The target is a NUDIX domain-containing protein from the Terrabacteria group.

Target sequence: MNDRPSDSDSAAPPSRPLVCVGALVSGPAGYLIVQTTKWRGSWGVPGGKVEYGETLLAAVEREFVEETGLKITHIRAAQTQEAVRSAEFQKDSHMLLFDFFAQTEDETITPNEEIVQWAWVSLEEALTYPLNSFTRTLVELAIKEGA

Starting antibody Fv, numbered sequentially along each chain: VH: QVQLVQSGAEVKKPGSSVKVSCKASGYTITTEFTHWVRQAPGQGLEWIGYIFPALDKTEYNQKFKDKATITADESTNTAYMELSSLRSEDTAVYYCARLTQQSSYWGQGTLVTVSS VL: DIQMTQSPSTLSASVGDRVTITCSASSSIYFLHWYQQKPGKAPKLLIYTTSNLASGVPARFSGSGSGTEFTLTISSLQPDDFATYYCHQLYSARTTFGQGTKVEVK

Co-folded model of the target and the binder:
Amino acid sequence: MNDRPSDSDSAAPPSRPLVCVGALVSGPAGYLIVQTTKWRGSWGVPGGKVEYGETLLAAVEREFVEETGLKITHIRAAQTQEAVRSAEFQKDSHMLLFDFFAQTEDETITPNEEIVQWAWVSLEEALTYPLNSFTRTLVELAIKEGA
Amino acid sequence: QVQLVQSGAEVKKPGSSVKVSCKASGYTITTEFTHWVRQAPGQGLEWIGYIFPALDKTEYNQKFKDKATITADESTNTAYMELSSLRSEDTAVYYCARLTQQSSYWGQGTLVTVSS
Amino acid sequence: DIQMTQSPSTLSASVGDRVTITCSASSSIYFLHWYQQKPGKAPKLLIYTTSNLASGVPARFSGSGSGTEFTLTISSLQPDDFATYYCHQLYSARTTFGQGTKVEVK
Repeated sequence: MNDRPSDSDSAAPPSRPLVCVGALVSGPAGYLIVQTTKWRGSWGVPGGKVEYGETLLAAVEREFVEETGLKITHIRAAQTQEAVRSAEFQKDSHMLLFDFFAQTEDETITPNEEIVQWAWVSLEEALTYPLNSFTRTLVELAIKEGA
Repeated sequence: QVQLVQSGAEVKKPGSSVKVSCKASGYTITTEFTHWVRQAPGQGLEWIGYIFPALDKTEYNQKFKDKATITADESTNTAYMELSSLRSEDTAVYYCARLTQQSSYWGQGTLVTVSS
Repeated sequence: DIQMTQSPSTLSASVGDRVTITCSASSSIYFLHWYQQKPGKAPKLLIYTTSNLASGVPARFSGSGSGTEFTLTISSLQPDDFATYYCHQLYSARTTFGQGTKVEVK
């Protein structure tokens, strides 16, 4: 029990895991995968950090508009993953990855500076791309569920 | 300005090998697909394979898997394709290319002629 | 791998003609690219993602199609358009080309 006094305010707190969102989005031309510098050039899905005071759904919608210009709908939970100091990520980070499936009616990408390039693919063809391992499990989950 | 510059034409004897270089500028090959495509005289374009250096990933058209070896030197921003056990039917122009769903950039091509 | 089949192999036409080239994919790809190639030159991107003109490509070129069937159309053939045309899928990272269609002077 019993530890009541807290002096965590008087010392720098330890780093916390980052909370991140991302989504595998289906559109008229297939599913969207992107290349960003965040994952050392490997391919993944758009997404980013959840901001203070922001829900997971609001964060994933915001990240898609900011990074791709896409509005997404029919957002549903897919999986939760943990990237614990993964060498695949550009920084030494501990991330909780909240993955979603979603839809868009638009295929026109207006990329921000984080998106190096993008592709619209079927789920099976996505596996031929050099995906980061977290995105690979998300695509495999979509295939398994018949998404 | 993206540019791919290939090594010069080669004349080779049957049974030998050749290594074609493709130096990229205007971007880094580390995080890009570099594709190799061949065109035999009077024939169409055939995809040979690609390399994606950041993940040490290569893929080959099944037809060329025992013929071609694709590599990259990230420090010189140069991709390579080596053709082994050359035969007369390997005579072709060989291109390197950076291909995306929105753009393409091609090297000038390297003629490899295999004759005795 | 996804096979791309072009038709026709050779097409004889006159300046001013409307030219149509077709490309069939062995499985659904949603979109494809078209290239133009002249002798001694590398292929030049003409149309990307089925219907988008590459930079500097004249408006007489257009593309359409979906699924497994795609077309390239030249609305009024010009002297500069005598060349070989290739369809190309990069829907898969294991990319493939059609056999080519040579457009030549009638």

All structures and binding effects described here are computed, not measured.

## Variant 1

We begin with VH p.Glu32Gln + p.Tyr50Asn + p.Gln102Ile. In the starting design, VH Glu32 hydrogen-bonds to target Gln117, VH Tyr50 bonds to the backbone of target Thr128, and VH Gln102 rests against target Trp118.

Owing to these substitutions, the complex is predicted to weaken greatly, so the starting design remains the running best. No reliable binding geometry emerges. Disturbing two hydrogen-bonding residues at once may be the cause.

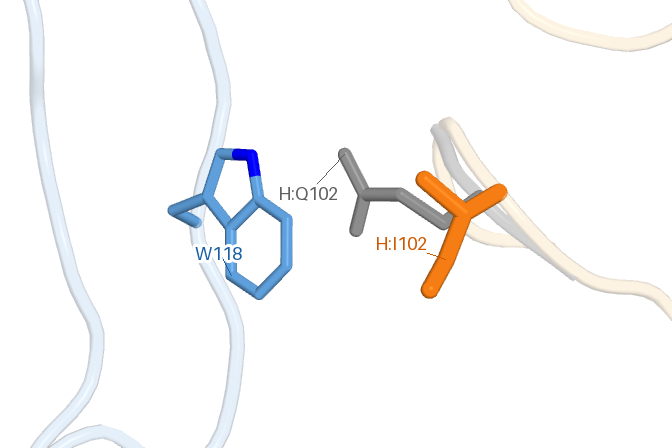
VH p.Gln102Ile overlaid on the earlier pose, with the old side chain in gray, the new one in orange and target Trp118 in blue. Each close-up shows one of several predicted models, with close polar atoms joined by dashes; the description keeps to bonds found in a majority of the models.

## Variant 2

Next comes VH p.Phe52Ser + VL p.Tyr91Asn + VL p.Ala93Met. VH Phe52 lies against target Gly41 and Pro130. VL Tyr91 hydrogen-bonds to the target backbone at Ala29 and Ser122 and contacts target Trp120, Val121, Ser122 and Glu125. VL Ala93 touches target Thr128 and Tyr129, bonding to the former through its own backbone.

Binding is evaluated for this trio, which is predicted to help, and it becomes the running best. The binder shifts on the target. VH Ser52 makes no lasting contact, VL Asn91 only grazes target Glu125, and VL Met93 lies against target Tyr129 while its backbone bonds to Glu125.

Elsewhere, VH Thr31 gains a hydrogen bond to the backbone of target Gly41, VH Glu32 gains one to target Gln35, and VH Leu55 trades target Ser42 for Tyr129. VH Phe33 loses target Trp43, and VH Tyr50 loses its bond to target Thr128. Removing two bulky rings may let the binder settle better as a whole, though no single substitution can take the credit.

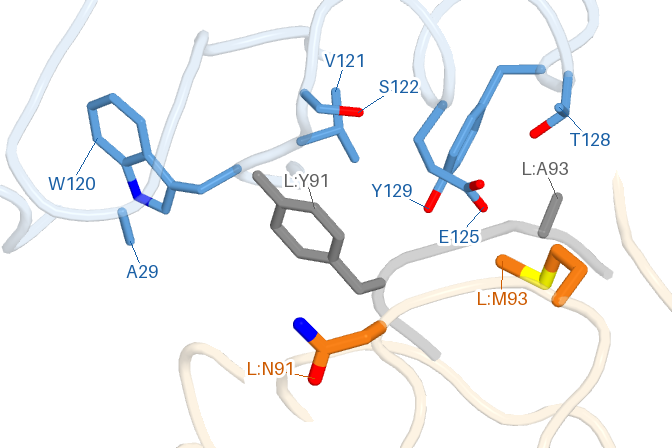
VL p.Tyr91Asn + p.Ala93Met with target Trp120, Glu125, Thr128 and Tyr129.

## Variant 3

Consider VH p.Glu32Lys + VH p.Gln102Arg + VL p.Thr50Val. VH Glu32 now hydrogen-bonds to target Gln35 and Gln117. VH Gln102 rests on target Trp118 and bonds to its backbone, while VL Thr50 has no regular partner on the target.

Swap these in and the antibody ends up a far weaker predicted binder, with no dependable placement. Variant 2 stays. Lysine reverses the charge at VH 32 and cannot accept hydrogen bonds as glutamate does, which may contribute.

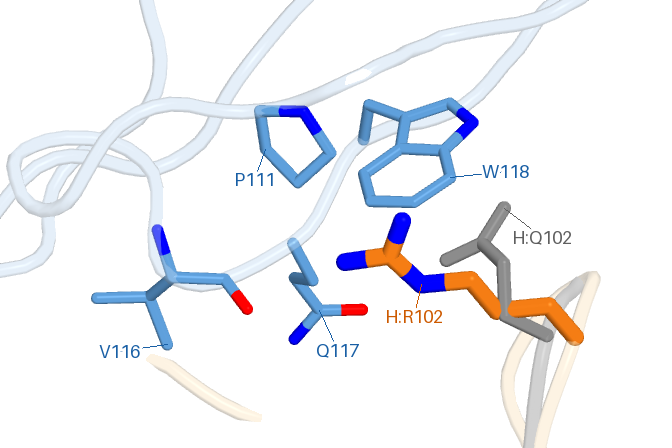
VH p.Gln102Arg overlaid on the earlier pose, with target Pro111, Val116, Gln117 and Trp118.

## Variant 4

This variant carries VH p.Phe33His + VH p.Leu55Gly + VL p.Phe31Trp. VH Phe33 and Leu55 both sit against target Tyr129 and Pro130, and VL Phe31 touches target Ala29.

Swapped into the running best, the set severely impairs modelled binding and is dropped. Its contacts are uncertain. A more polar ring and the loss of a whole side chain plausibly strip nonpolar cover from target Tyr129 and Pro130.

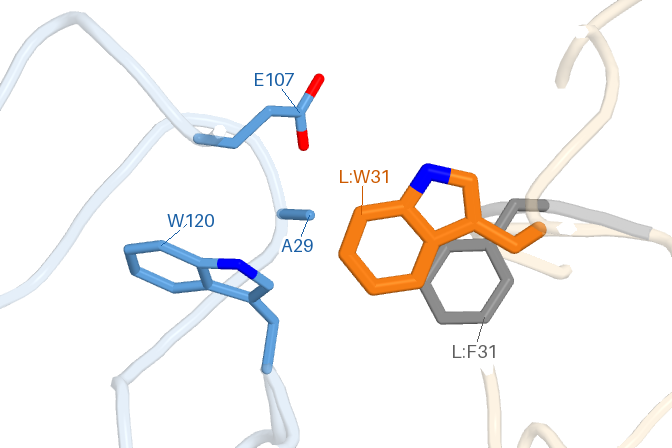
VL p.Phe31Trp overlaid on the earlier pose, with target Ala29, Glu107 and Trp120.

## Variant 5

Now take VH p.Glu32Val + VH p.Phe33Met + VL p.Ser92Lys. VH Glu32 bonds to target Gln35 and Gln117, VH Phe33 covers target Tyr129 and Pro130, and VL Ser92 brushes target Glu125.

Predicted binding under these substitutions is greatly impaired, and variant 2 stands. The structure is too uncertain to interpret, but valine's side chain cannot hydrogen-bond to either target glutamine, a likely cost.

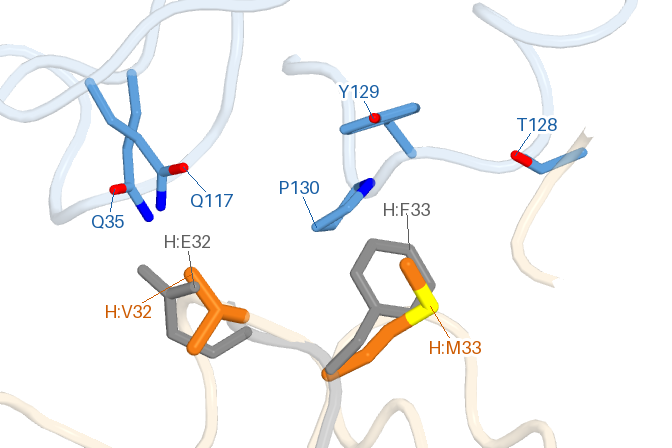
VH p.Glu32Val + p.Phe33Met overlaid on the earlier pose, with target Gln35, Gln117, Tyr129 and Pro130.

## Variant 6

The substitutions are VH p.Thr31Ala + VH p.Leu55Ile + VL p.Tyr30Trp. VH Thr31 lies against target Gly41 and Ser42, bonding to target Gln35 and the Gly41 backbone. VH Leu55 contacts target Tyr129 and Pro130, and VL Tyr30 rests on target Ala29.

Owing to this combination, the modelled complex weakens sharply and loses its defined arrangement, so nothing is kept. Alanine may give up threonine's hydrogen bonds without offering any packing in return.

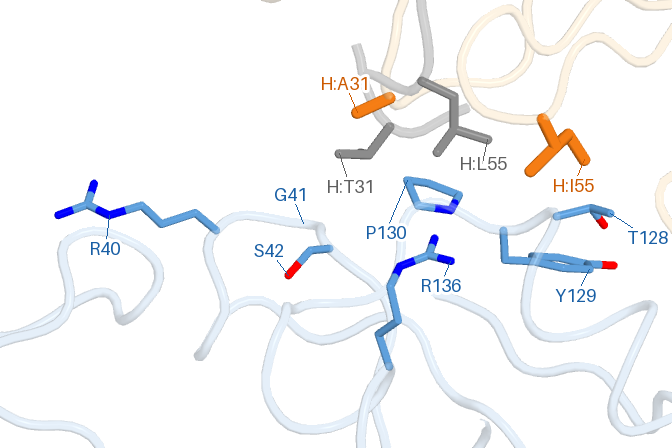
VH p.Thr31Ala + p.Leu55Ile with target Gly41, Ser42, Tyr129 and Pro130.

## Variant 7

Here we have VH p.Glu32Ser + VH p.Thr100Val + VL p.Ser92Asn. VH Glu32 bonds to target Gln35 and Gln117, VH Thr100 leans on that same Gln117, and VL Ser92 grazes target Glu125.

Binding is computed for the set, which hurts it badly, and variant 2 remains. No trustworthy structure results. Serine can hydrogen-bond but is probably too short to bridge both target glutamines.

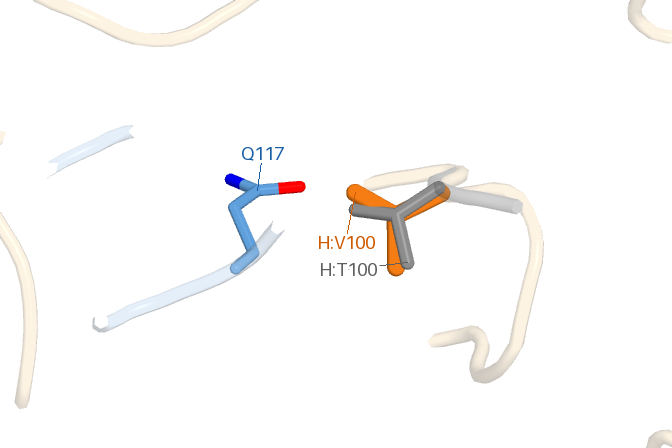
VH p.Thr100Val overlaid on the earlier pose, with target Gln117.

## Variant 8

Next is VH p.Thr31Leu + VH p.Leu55Gln + VL p.Phe31Met. VH Thr31 bonds to target Gln35 and the Gly41 backbone and also touches target Ser42. VH Leu55 covers target Tyr129 and Pro130, and VL Phe31 contacts target Ala29.

Swap these in and the antibody ends up a stronger predicted binder, making this the running best. VH Leu31 gives up the hydrogen bonds but nestles against target Gly41, Ser42 and Pro130. VH Gln55 still touches target Pro130 and adds a bond to the target's Thr128 backbone. VL Met31 only skims target Ala29 and Trp120.

Leucine plausibly fills space between two target loops, while glutamine supplies an amide that can reach exposed backbone. Their separate contributions are unknown.

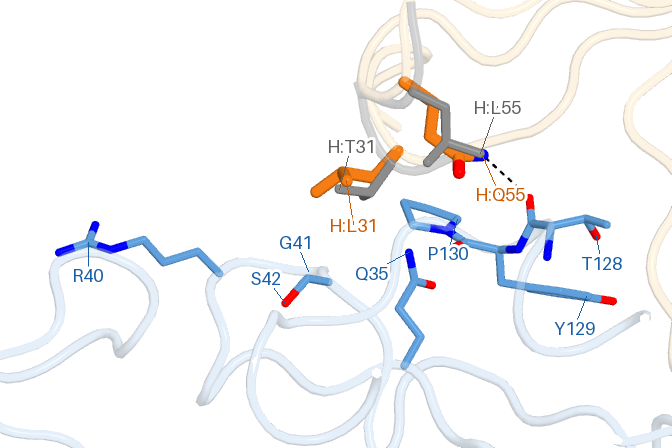
VH p.Thr31Leu + p.Leu55Gln with target Gln35, Gly41, Ser42, Thr128 and Pro130.

## Variant 9

Consider VH p.Gln55Leu + VL p.Asn91Tyr + VL p.Met93Gly. VH Gln55 bonds to the backbone of target Thr128, and VL Asn91 brushes target Glu125. VL Met93 rests on target Tyr129, with a backbone bond to target Glu125.

Swapped into the running best, these changes greatly impair predicted binding, leaving no clear geometry. Variant 8 stays. Leucine removes a hydrogen-bonding group and glycine removes packing, and the restored tyrosine may no longer fit the shifted binder.

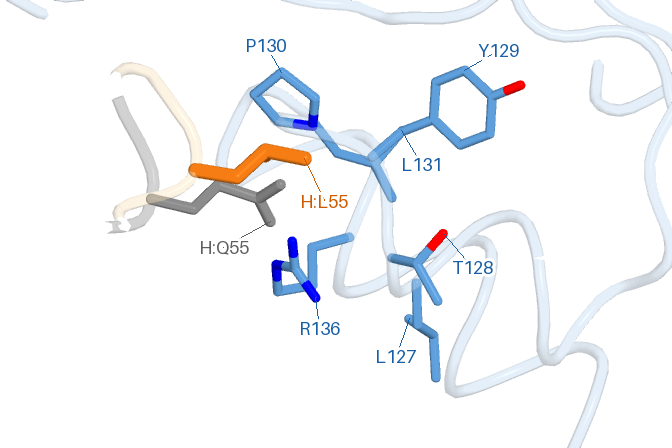
VH p.Gln55Leu overlaid on the earlier pose, with target Thr128, Tyr129, Pro130 and Arg136.

## Variant 10

This set is VH p.Leu31Lys + VH p.Gln102Ser + VL p.Tyr30Asp. VH Leu31 contacts target Gly41, Ser42 and Pro130. VH Gln102 touches target Trp118 and bonds to its backbone, and VL Tyr30 covers target Ala29.

Expected binding under these substitutions is much impaired, so they are discarded. The binder's placement is unresolved. Putting charges at two packing positions could be costly, since charged groups resist leaving water.

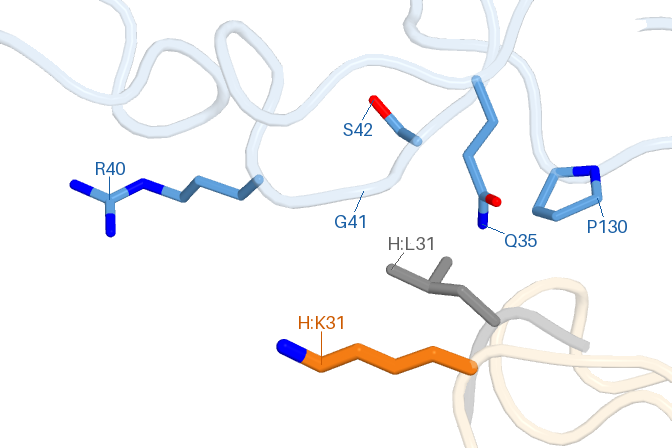
VH p.Leu31Lys overlaid on the earlier pose, with target Arg40, Gly41, Ser42 and Pro130.

## Variant 11

Now take VH p.Phe33Tyr + VH p.Ala54Val + VL p.Tyr30Phe. VH Phe33 sits on target Tyr129 and Pro130, VH Ala54 just reaches that proline, and VL Tyr30 contacts target Ala29.

Owing to these changes, the complex is expected to weaken greatly, and variant 8 holds. Without a reliable structure, contacts cannot explain why such conservative substitutions cost so much. Crowding near target Pro130 is one possibility.

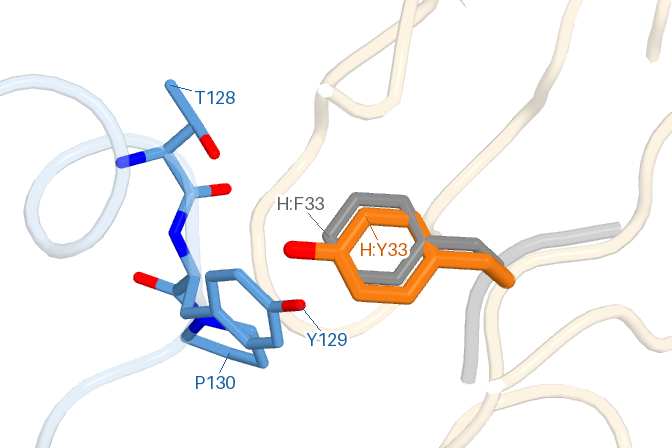
VH p.Phe33Tyr overlaid on the earlier pose, with target Thr128, Tyr129 and Pro130.

## Variant 12

The substitutions are VH p.Phe33Trp + VL p.Tyr30Gln + VL p.Met31His. VH Phe33 covers target Tyr129 and Pro130, VL Tyr30 rests on target Ala29, and VL Met31 skims target Ala29 and Trp120.

Binding is modelled for this trio, which hurts it severely, and it is set aside. No convincing arrangement appears. Tryptophan may be too large for phenylalanine's place, or target Ala29 may need the tyrosine beside it.

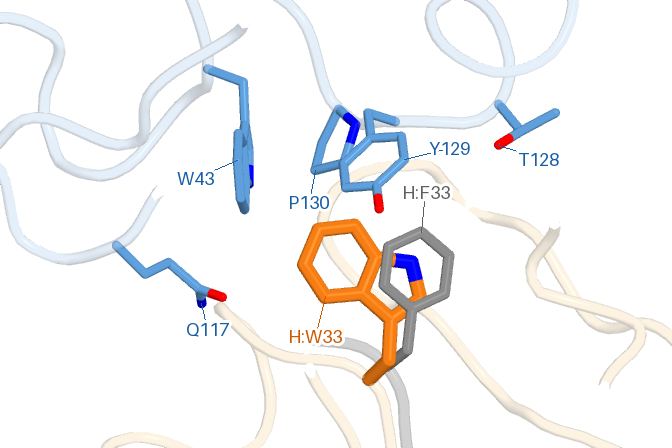
VH p.Phe33Trp overlaid on the earlier pose, with target Trp43, Gln117, Tyr129 and Pro130.

## Variant 13

Here the set is VH p.Leu31Trp + p.Phe33Met + p.Thr100Ser. VH Leu31 contacts target Gly41, Ser42 and Pro130, VH Phe33 covers target Tyr129 and Pro130, and VH Thr100 now only grazes target Gln117.

Swap these in and the antibody ends up a weaker predicted binder, so variant 8 stays. Yet VH Trp31 keeps leucine's partners and adds target Arg40, bonding to its backbone. VH Met33 keeps phenylalanine's partners, and VH Ser100 bonds to target Gln117. VH Gln55 also gains a bond to the backbone of target Tyr129, and VL Met31 settles against target Trp120.

These contacts do not explain the loss. Perhaps flexible methionine fits the target's rings less well than phenylalanine does. More contacts need not mean better predicted binding.

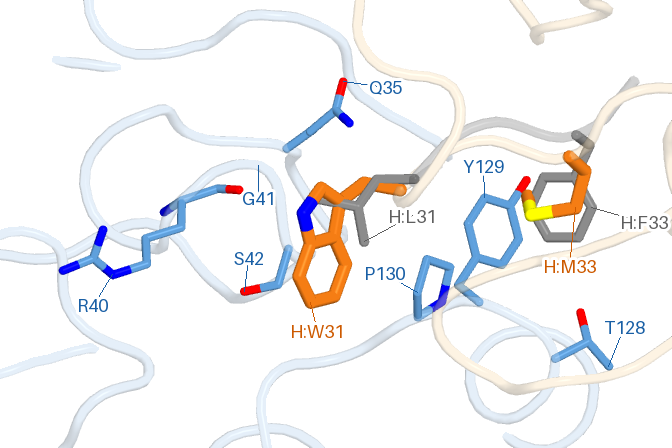
VH p.Leu31Trp + p.Phe33Met with target Arg40, Gly41, Ser42, Tyr129 and Pro130.

## Variant 14

Next comes VH p.Leu31Thr + VH p.Gln55Leu + VL p.Tyr30Asn. VH Leu31 lies against target Gly41, Ser42 and Pro130, VH Gln55 bonds to the target's Thr128 backbone, and VL Tyr30 covers target Ala29.

Swapped into the running best, the combination sharply impairs computed binding and is not kept. Its geometry is uncertain. Both VH residues return to those of variant 2, which probably forfeits some of the later gain, and losing the VL tyrosine may add to the damage.

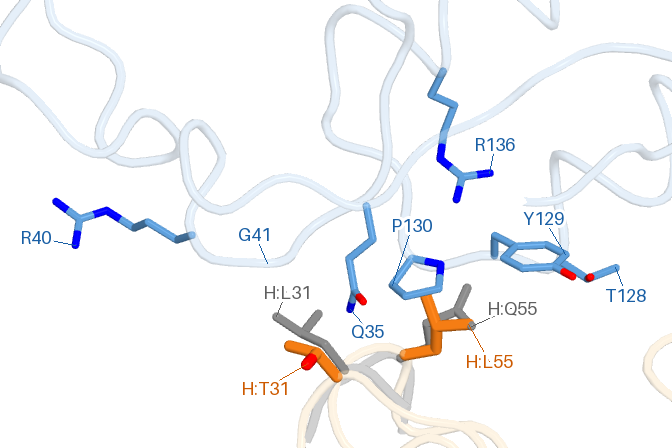
VH p.Leu31Thr + p.Gln55Leu overlaid on the earlier pose, with target Gln35, Gly41, Thr128 and Pro130.

## Variant 15

Consider VH p.Glu32Pro + VH p.Thr100Ser + VL p.Ser92Thr. VH Glu32 bonds to target Gln35 and Gln117, VH Thr100 grazes that Gln117, and VL Ser92 brushes target Glu125.

Predicted binding under this set is greatly impaired, and the running best is unchanged. The binder sits differently. VH Pro32 hardly reaches target Gln117, VH Ser100 has no stable contact, and VL Thr92 touches target Val121 and Glu125, bonding to the latter. That gain apparently cannot offset losing glutamate's hydrogen bonds.

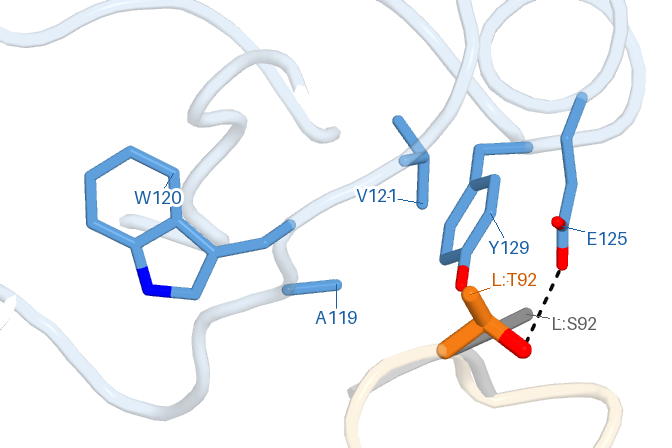
VL p.Ser92Thr with target Trp120, Val121, Glu125 and Tyr129, the old binder overlaid on the new pose.

## What the predictions favor

The overall best is variant 8, which carries VH p.Thr31Leu + p.Phe52Ser + p.Leu55Gln and VL p.Phe31Met + p.Tyr91Asn + p.Ala93Met. It is predicted to bind far better than the starting design, with a confidently modelled interface.

Final sequence: VH: QVQLVQSGAEVKKPGSSVKVSCKASGYTITLEFTHWVRQAPGQGLEWIGYISPAQDKTEYNQKFKDKATITADESTNTAYMELSSLRSEDTAVYYCARLTQQSSYWGQGTLVTVSS VL: DIQMTQSPSTLSASVGDRVTITCSASSSIYMLHWYQQKPGKAPKLLIYTTSNLASGVPARFSGSGSGTEFTLTISSLQPDDFATYYCHQLNSMRTTFGQGTKVEVK

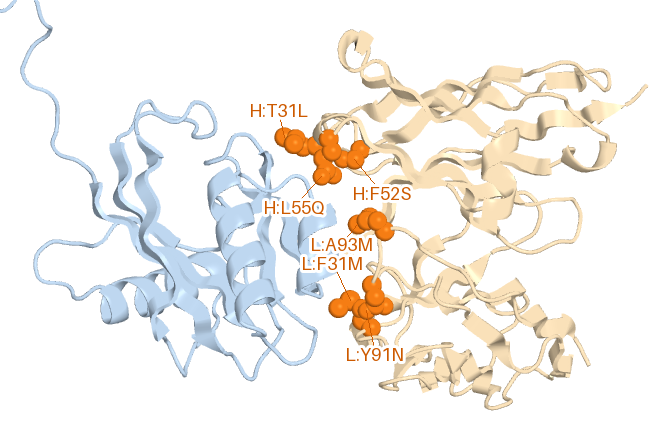
The whole final complex, with the target in pale blue, the binder in pale orange and side chains that differ from the start as orange spheres.

Because substitutions always come in threes, preferences at single positions are inferences. The predictions favor a nonpolar leucine at VH 31 against target Gly41, Ser42 and Pro130, a glutamate at VH 32 bridging target Gln35 and Gln117, and a plain phenyl ring at VH 33 on target Tyr129 and Pro130. In VL, they favor Tyr30 against target Ala29 and Met93 against target Tyr129.

Glutamines suit the target's exposed backbone. VH Gln55 bonds to target Thr128, VH Gln102 to target Trp118, and VH Gln101, which is never varied, to target Trp120. Bulky rings at VH 52, VL 31 and VL 91 appear dispensable.

The predictions argue against a tiny, charged or very large residue at VH 31. They also argue against replacing VH Glu32, VH Phe33, VH Gln102 or VL Tyr30, since every variant that does so fares worse, even when the new side chain closely resembles the old.